# Minibinder mutations against RimI

The target is ribosomal protein S18 acetylase RimI.

Target sequence: MPPTIRPAALPDLAAIEGIAKRAYAPYIARIGREPAPMLEDYSCLVLARQVWVLEEQQAIAGFVVLLDAHQALLLDNLAVHPEAQGRGHGRQLLAFAEQQAAAAGHSCVRLYTNAAMSENIALYSRHGYVETHRAVEHGLHRVYMSKPLD

Starting binder sequence: SLEEIFAGMSEEQKRAQQKFLLSWLLSINEKLDNSSDGRYRAALERQMSNFQEVLAAFRKALGR

In silico complex, binder last:
């Protein structure tokens, strides 16, 4: 049974929230507060059709939040359950985001992440994302990255 | 900018804004669920796109 990616539905909320809490909890000490994905209202994002889940053997192993920003797709959040990490799921979700952006006619995928999340920055860099700039916004140190889809 | 407007809101104003956005989203989905007319559905999809932009600006102002 290969893993599949599908739109999230409201019954998936507990799994999505649980993955966000587990995947981002290690960053609390580094950032000095709960990372934003742990505080997110996922019900609103699911109802707005902005969340996709990766399902493996009838369990949710990860999710991605994608926002349409006209000429670009914003990869808002990508998380894999800690017990499911190391199986290529992050790469599969990232490839899905890029496929969605291309299908919608966007020229790139963009993202921003907290500067302290060095593992996320390294992951995106390995997959062809390039830092475009940094900013301090609302007291948060954000690293902006982009990948063109030529 | 819309993000700057949201960032300037009090916590009470932000809670009221969140309730308004949820109500707006539920209205769009209810109308989509109850319509089969293609032109009307296309207009609702444009309204959903507008909602998503406002939501993104609001979430970003909250540090999301």
């Amino acid at each position: 049974m290969p893993p599949t990616i599908r739109p999230a539905a409201l019954p998936d909320l507990a799994a999505i929230e649980g993955i966000a809490k587990r995947a981002y909890a290690p960053y609390i000490a580094r950032i000095g507060r709960e990372p934003a994905p742990m505080l997110e209202d996922y019900s609103c994002l699911v109802l707005a059709r902005q969340v996709w889940v990766l399902e493996e053997q009838q369990a949710i192993a990860g999710f991605v939040v994608l926002l349409d920003a006209h000429q670009a797709l914003l990869l808002d959040n990508l998380a894999v359950h800690p017990e499911a990490q190391g199986r290529g799921h992050g790469r599969q979700l990232l490839a899905f985001a890029e496929q969605q952006a291309a299908a919608a006619g966007h020229s790139c995928v963009r993202l921003y992440t907290n500067a302290a999340m060095s593992e996320n920055i390294a992951l995106y860099s390995r997959h062809g994302y390039v830092e475009t700039h940094r900013a301090v916004e609302h007291g948060l140190h954000r690293v902006y990255m982009s990948k063109p889809l030529d | 900018s819309l993000e700057e407007i949201f960032a300037g809101m009090s916590e009470e104003q932000k809670r009221a804004q969140q309730k308004f956005l949820l109500s707006w989203l539920l209205s769009i989905n209810e109308k989509l669920d109850n319509s089969s007319d293609g032109r009307y559905r296309a207009a609702l999809e444009r309204q959903m796109s507008n909602f998503q932009e406002v939501l993104a600006a609001f979430r970003k102002a909250l540090g999301r």

All structures and outcomes here are computed, and none rests on a binding measurement.

## Design 1: Q18E

Should the binder carry Q18E, its predicted affinity will fall sharply. In the template, the best design so far, helix 2 residue Q18 hydrogen-bonds to target D41. The variant has no reliable pose. Glutamate would set a negative charge beside that aspartate and remove the amide's hydrogen-bond donor.

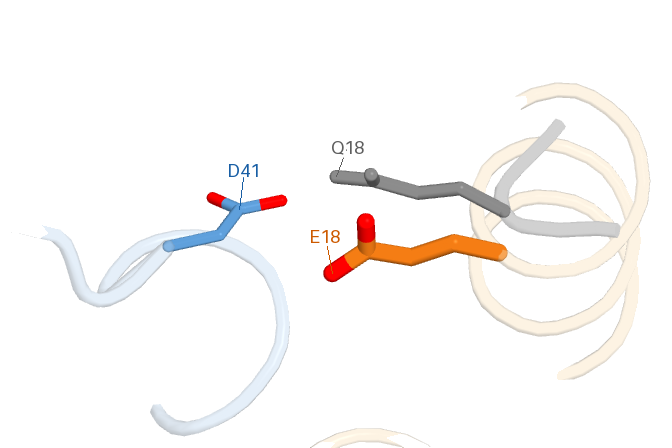
Q18E laid onto the template's pose near target D41, with the old side chain gray, the new one orange and target residues blue. Throughout, dashed lines are the polar contacts of just the one model drawn; the text goes by what most predictions agree on, which may be fewer bonds.

## Design 2: E3K

For the E3K variant, predicted binding deteriorates greatly. E3, in helix 1, hydrogen-bonds to and rests against target H138, near the like charge of target E137. Lysine might seem a better neighbor for E137, yet no convincing complex emerges. Disturbing the H138 contact may contribute, but the cause is uncertain.

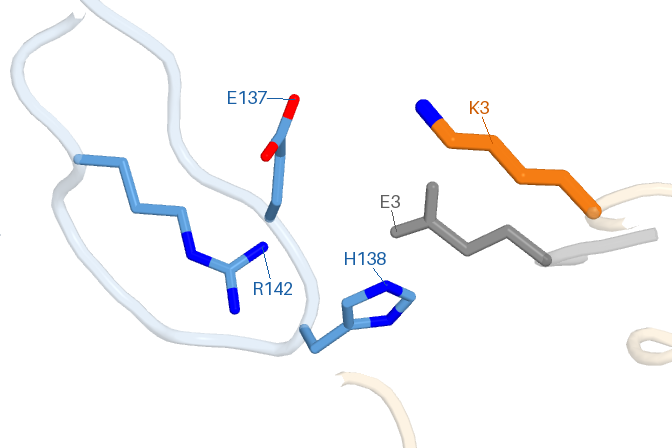
E3K overlaid on the template's pose, with target E137, H138 and R142.

## Design 3: R64L

It would seem that R64L leaves modelled affinity far lower. The binder's terminal R64 lies against target E40 and forms a salt bridge with it, while its backbone hydrogen-bonds to target Y112 and R142. The variant cannot be placed reliably. Leucine keeps the backbone, so the loss probably reflects arginine's charge or reach.

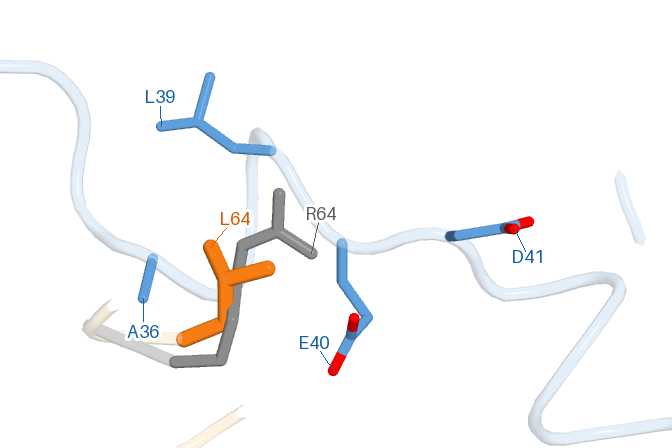
R64L overlaid on the template's pose, with target A36, L39, E40 and D41.

## Design 4: M48W

Should the binder carry M48W, its computed affinity will drop steeply. M48, in helix 3, only grazes target L47, A48 and R49. With tryptophan the binding arrangement is uncertain, perhaps because a broad, rigid ring cannot fit where flexible methionine does.

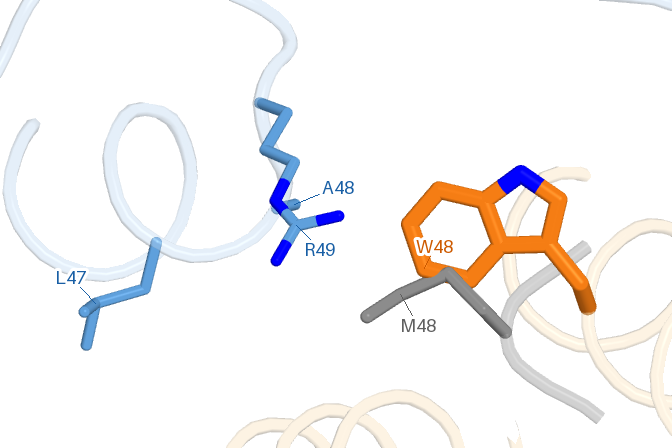
M48W beside target L47, A48 and R49.

## Design 5: Q18A

For the Q18A variant, binding is predicted to weaken greatly. Alanine cannot make Q18's hydrogen bond to target D41, and no dependable pose results. Since alanine adds no charge, repulsion alone cannot explain this position's sensitivity. The amide itself appears to matter.

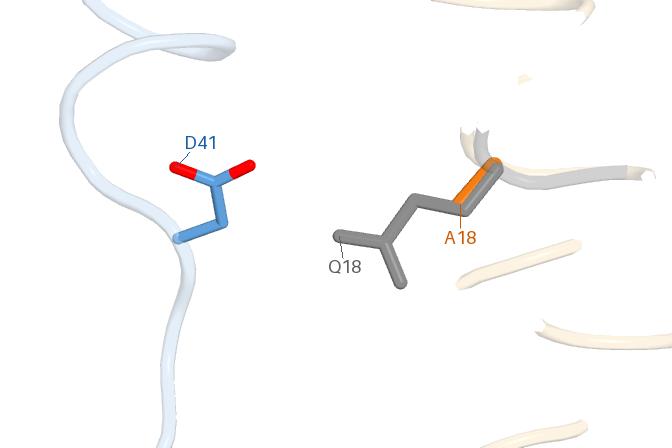
Q18A overlaid on the template's pose, with target D41.

## Design 6: L55Q

It would seem that L55Q leaves predicted affinity much lower. L55, in helix 3, sits against C44 on a target helix, and the variant has no trustworthy pose. A polar amide is probably a poor substitute for leucine on this nonpolar patch, where it would shed water with little compensation.

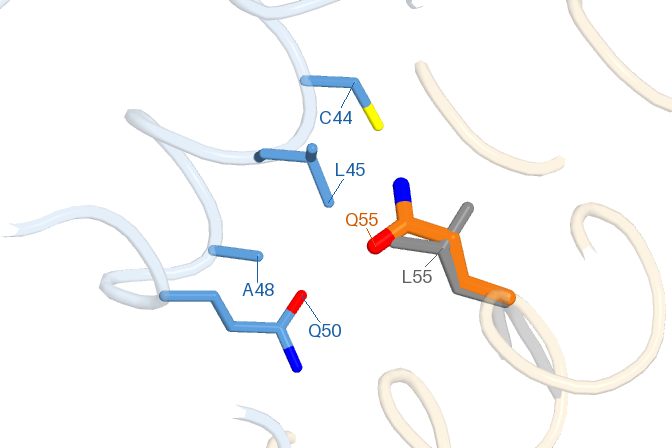
L55Q overlaid on the template's pose, with target C44, L45, A48 and Q50.

## Design 7: A7L and L22V

Should the binder carry A7L and L22V, its predicted affinity will rise. Position 7, in helix 1, only brushes target H138 before and after. In helix 2, L22 grazes target L47, while the smaller V22 lightly meets S43, C44 and L47.

Elsewhere, binder K60 and G63 gain backbone hydrogen bonds to target H138 and R142, respectively. Binder E3 loses its H138 contacts and its unfavorable proximity to target E137, so those H138 contacts are dispensable here. The gain may come from this resettling, but neither mutation can be credited alone. Both enter the template.

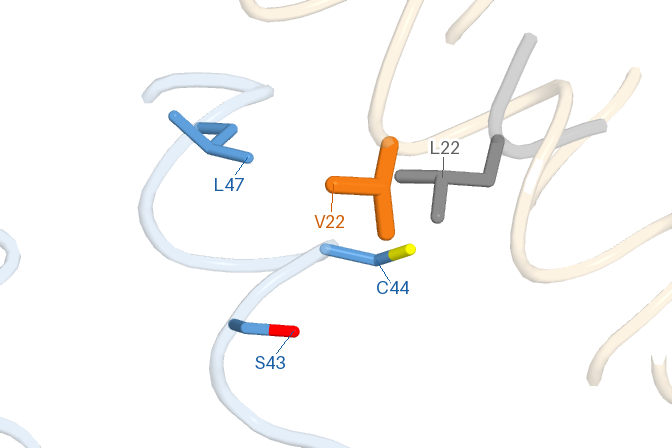
L22V beside target S43, C44 and L47.

## Design 8: L32M and R59F

For the variant with L32M and R59F, modelled binding deteriorates severely. L32, in helix 2, has only a glancing contact with target R49. R59, in helix 3, lies along target E40 and L45 and forms salt bridges with E40 and D76. No reliable complex forms. Phenylalanine cannot pair with those acids, which makes it a plausible cause, though the mutations are not separated here.

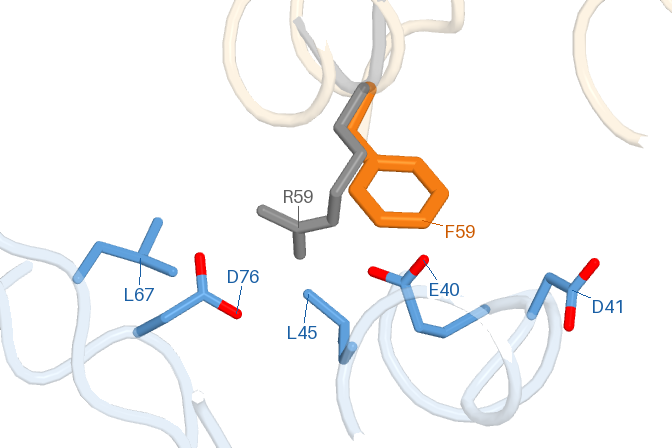
R59F overlaid on the template's pose, with target E40, D41, L45, L67 and D76.

## Design 9: K60Q

It would seem that K60Q leaves computed affinity far lower. K60, in helix 3, hydrogen-bonds through its backbone to target H138, whereas Q60 keeps no steady contact. The pose shifts: binder L55 leaves target C44, and binder G63 and R64 lose backbone hydrogen bonds to target R142 and Y112. Lysine's charge may help orient the binder, but a backbone contact does not explain the side-chain preference.

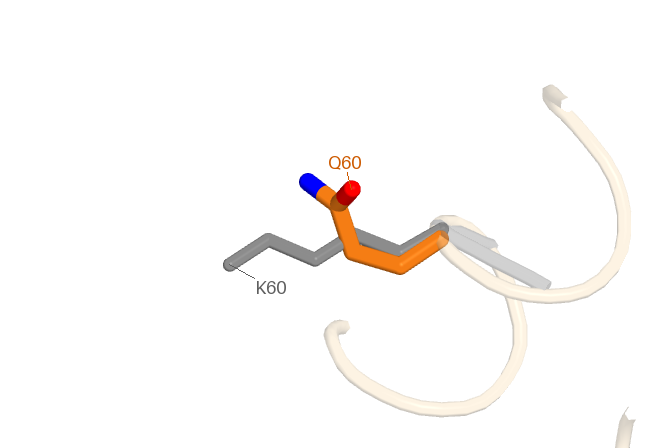
K60Q with the old binder laid onto the new pose, where no target residue is near enough to draw.

## Design 10: Q18H and M48V

Should the binder carry Q18H and M48V, its expected affinity will fall a long way. Q18 now both touches and hydrogen-bonds to target D41, and binder M48 rests on target A48. The variant's placement is unresolved. Histidine may miss the amide's geometry, and valine is shorter than methionine and less suited to a helix. Either or both could be responsible.

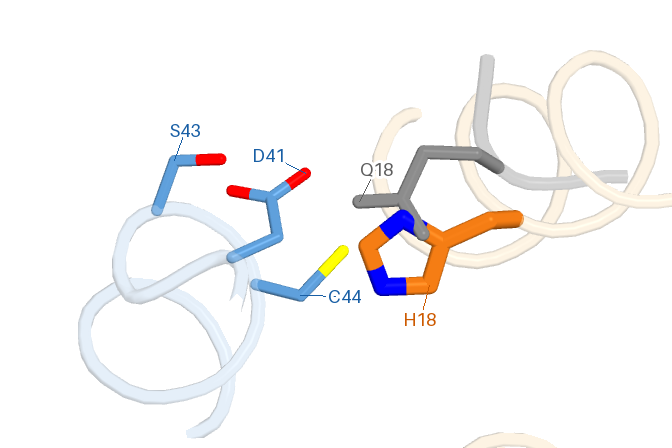
Q18H overlaid on the template's pose, with target D41, S43 and C44.

## Design 11: L25G

For the L25G variant, predicted binding improves. L25, in helix 2, presses against target C44, L47 and A48, while G25 only skims L47. In exchange, binder F51 gains packing against target L47 and A48, and binder M48 against target R49. Glycine usually costs helix stability, but here removing the side chain seems to let helix 3 settle onto the target. L25G joins the template.

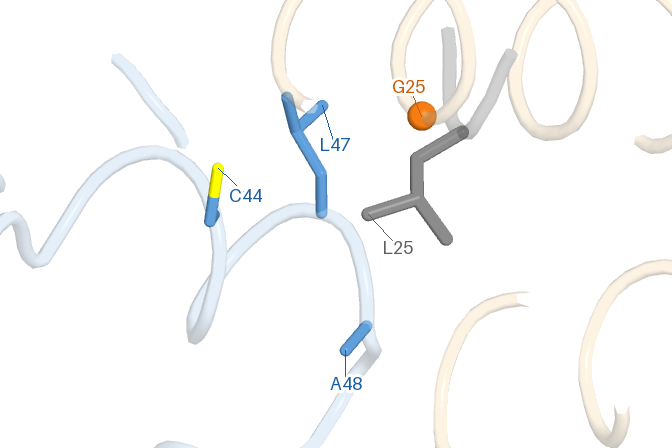
L25G beside target C44, L47 and A48.

## Design 12: R59L

It would seem that R59L leaves predicted affinity greatly reduced. Leucine could offer nonpolar contact to target L45, but it cannot replace R59's salt bridges to target E40 and D76, and no credible pose appears. This single mutation supports the inference that position 59 needs a long, positive side chain.

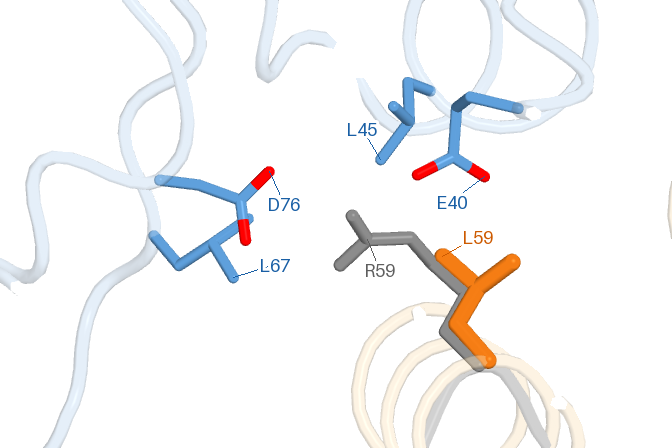
R59L overlaid on the template's pose, with target E40, L45, L67 and D76.

## Design 13: G63A

Should the binder carry G63A, its modelled affinity will fall heavily. G63, in the terminal loop, makes a backbone hydrogen bond to target R142. The variant lacks a dependable pose. An added methyl group may crowd the target or disfavor a backbone turn that glycine adopts easily.

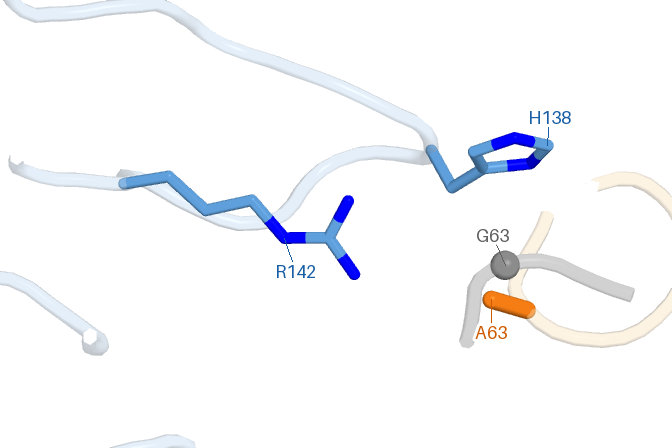
G63A overlaid on the template's pose, with target H138 and R142.

## Design 14: N29Q

For the N29Q variant, computed binding persists about unchanged. N29, in helix 2, touches target L47 and hydrogen-bonds to its backbone and to target R49. The longer Q29 keeps only the packing on L47, and binder R64 loses contact with target A36. These hydrogen bonds therefore seem dispensable with glutamine in place. The template keeps N29.

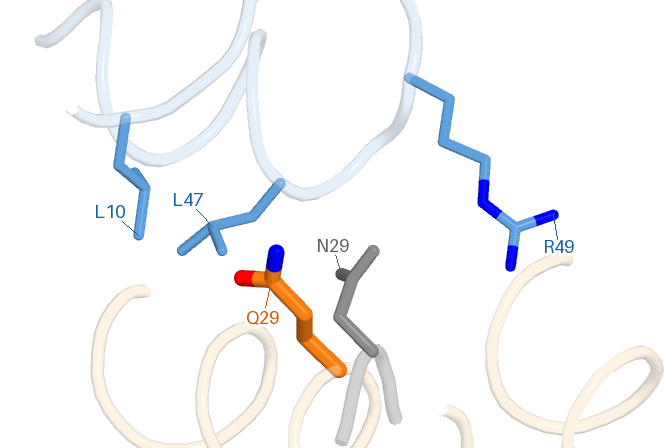
N29Q beside target L10, L47 and R49.

## Design 15: R64E

It would seem that R64E leaves expected affinity much lower. R64 now rests on target A36 and L39 and hydrogen-bonds to the L39 backbone, while its own backbone bonds to target Y112 and R142. No reliable pose survives. Glutamate would bring a negative charge near target E40, and, like leucine, it lacks arginine's reach and side-chain donors.

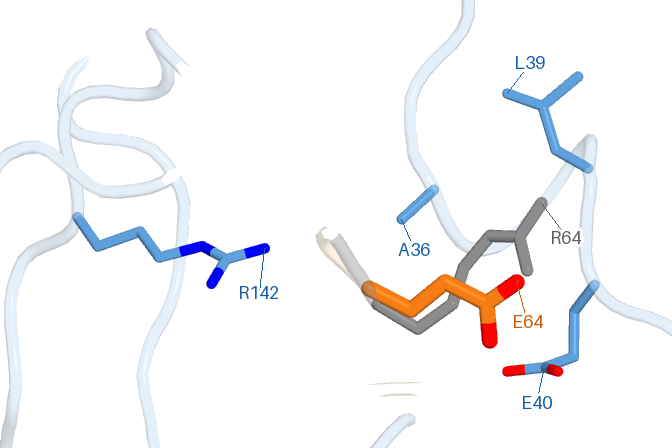
R64E overlaid on the template's pose, with target A36, L39, E40 and R142.

## Design 16: G25P

Should the binder carry G25P, its predicted affinity will drop markedly. G25 makes only faint contact with target L47, and the proline variant cannot be placed with confidence. Proline lacks the backbone NH that a helix needs, so it probably distorts helix 2, while its ring refills some of the space glycine opened.

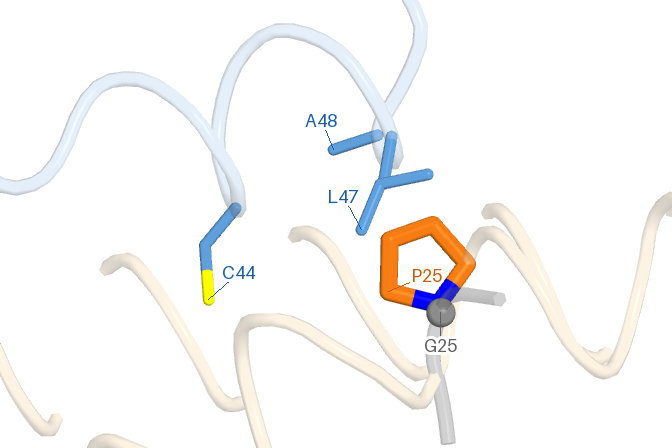
G25P overlaid on the template's pose, with target C44, L47 and A48.

## Design 17: N29R

For the N29R variant, modelled binding deteriorates sharply. N29 contacts target L47 and R49, but with arginine no settled complex emerges. Glutamine gave up the hydrogen bonds at little cost, so the likelier problem is arginine's bulk or its positive charge beside target R49.

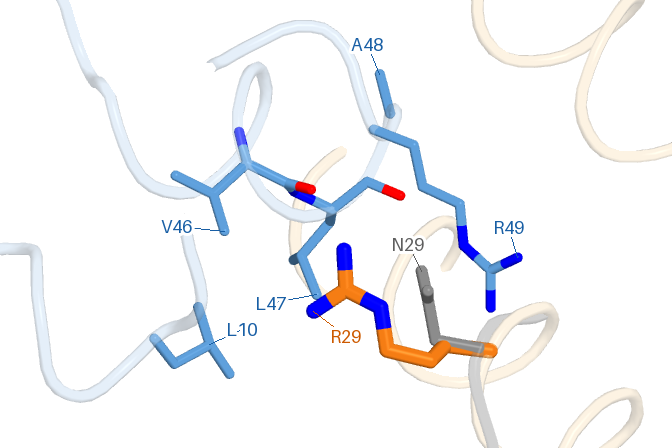
N29R overlaid on the template's pose, with target L10, V46, L47, A48 and R49.

## Design 18: Q47D

It would seem that Q47D leaves predicted affinity higher. Neither glutamine nor aspartate at this helix 3 position keeps steady contact with the target, so the contacts do not explain the gain. An indirect effect on the binder's shape or charge is possible. Q47D is carried into the template.

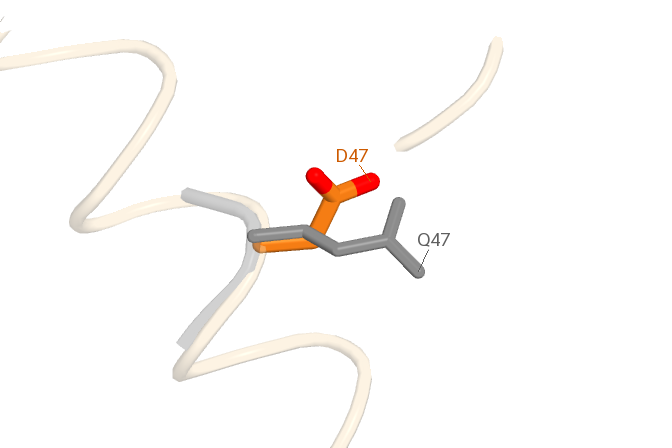
Q47D, with no target residue close enough to draw.

## Design 19: L32S

Should the binder carry L32S, its computed affinity will fall substantially. L32 only brushes target R49, yet the serine variant has no reliable pose. So light a contact explains little. Leucine may instead support the binder's own helix packing, which a small polar side chain would weaken.

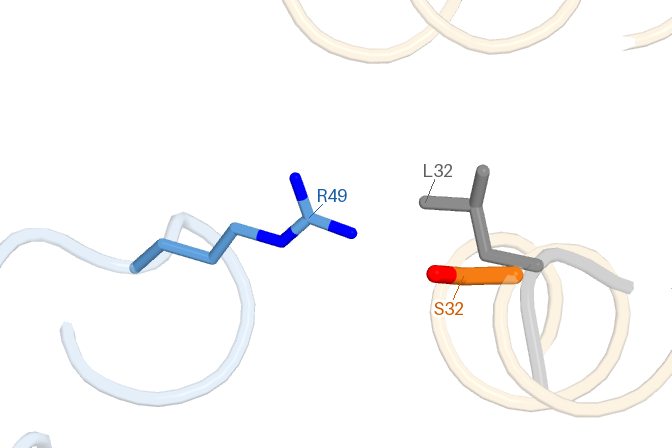
L32S overlaid on the template's pose, with target R49.

## The final design

The best design is design 18, which carries A7L, L22V, L25G and Q47D. Its predicted binding is far better than that of the starting binder, and its interface is modelled with confidence.

Final sequence: SLEEIFLGMSEEQKRAQQKFLVSWGLSINEKLDNSSDGRYRAALERDMSNFQEVLAAFRKALGR

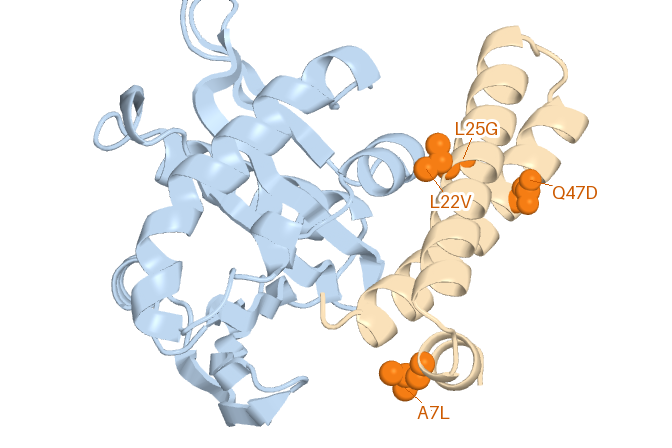
The whole final complex, with the target pale blue, the binder pale orange and side chains that differ from the start as orange spheres.

## What the predictions favor for RimI

The predictions favor nonpolar packing along the target helix that carries C44, L45, L47 and A48. Binder L26, M48, F51 and L55 cover this surface, with glycine at 25 apparently making room. Binder N29 and Q52 hydrogen-bond to the helix's backbone, and binder E45 pairs with target R49. Of these, L26, E45, F51 and Q52 were never varied, so their requirements are untested.

The target's acidic residues favor hydrogen-bond donors and positive charge: binder Q18 for target D41, binder R59 for target E40 and D76, and binder R64 beside target L39 and E40. Binder K60, G63 and R64 also use their backbones to hold target H138, R142 and Y112, and each is best left as it is.

In the binder, the predictions argue against acids at 18 or 64, alanine at 18 or 63, nonpolar replacements for R59 or R64, and glutamine at 55 or 60. They also disfavor lysine at 3, proline at 25, serine at 32 and tryptophan at 48. Position 29 accepts either neutral amide, but arginine should be avoided there beside target R49.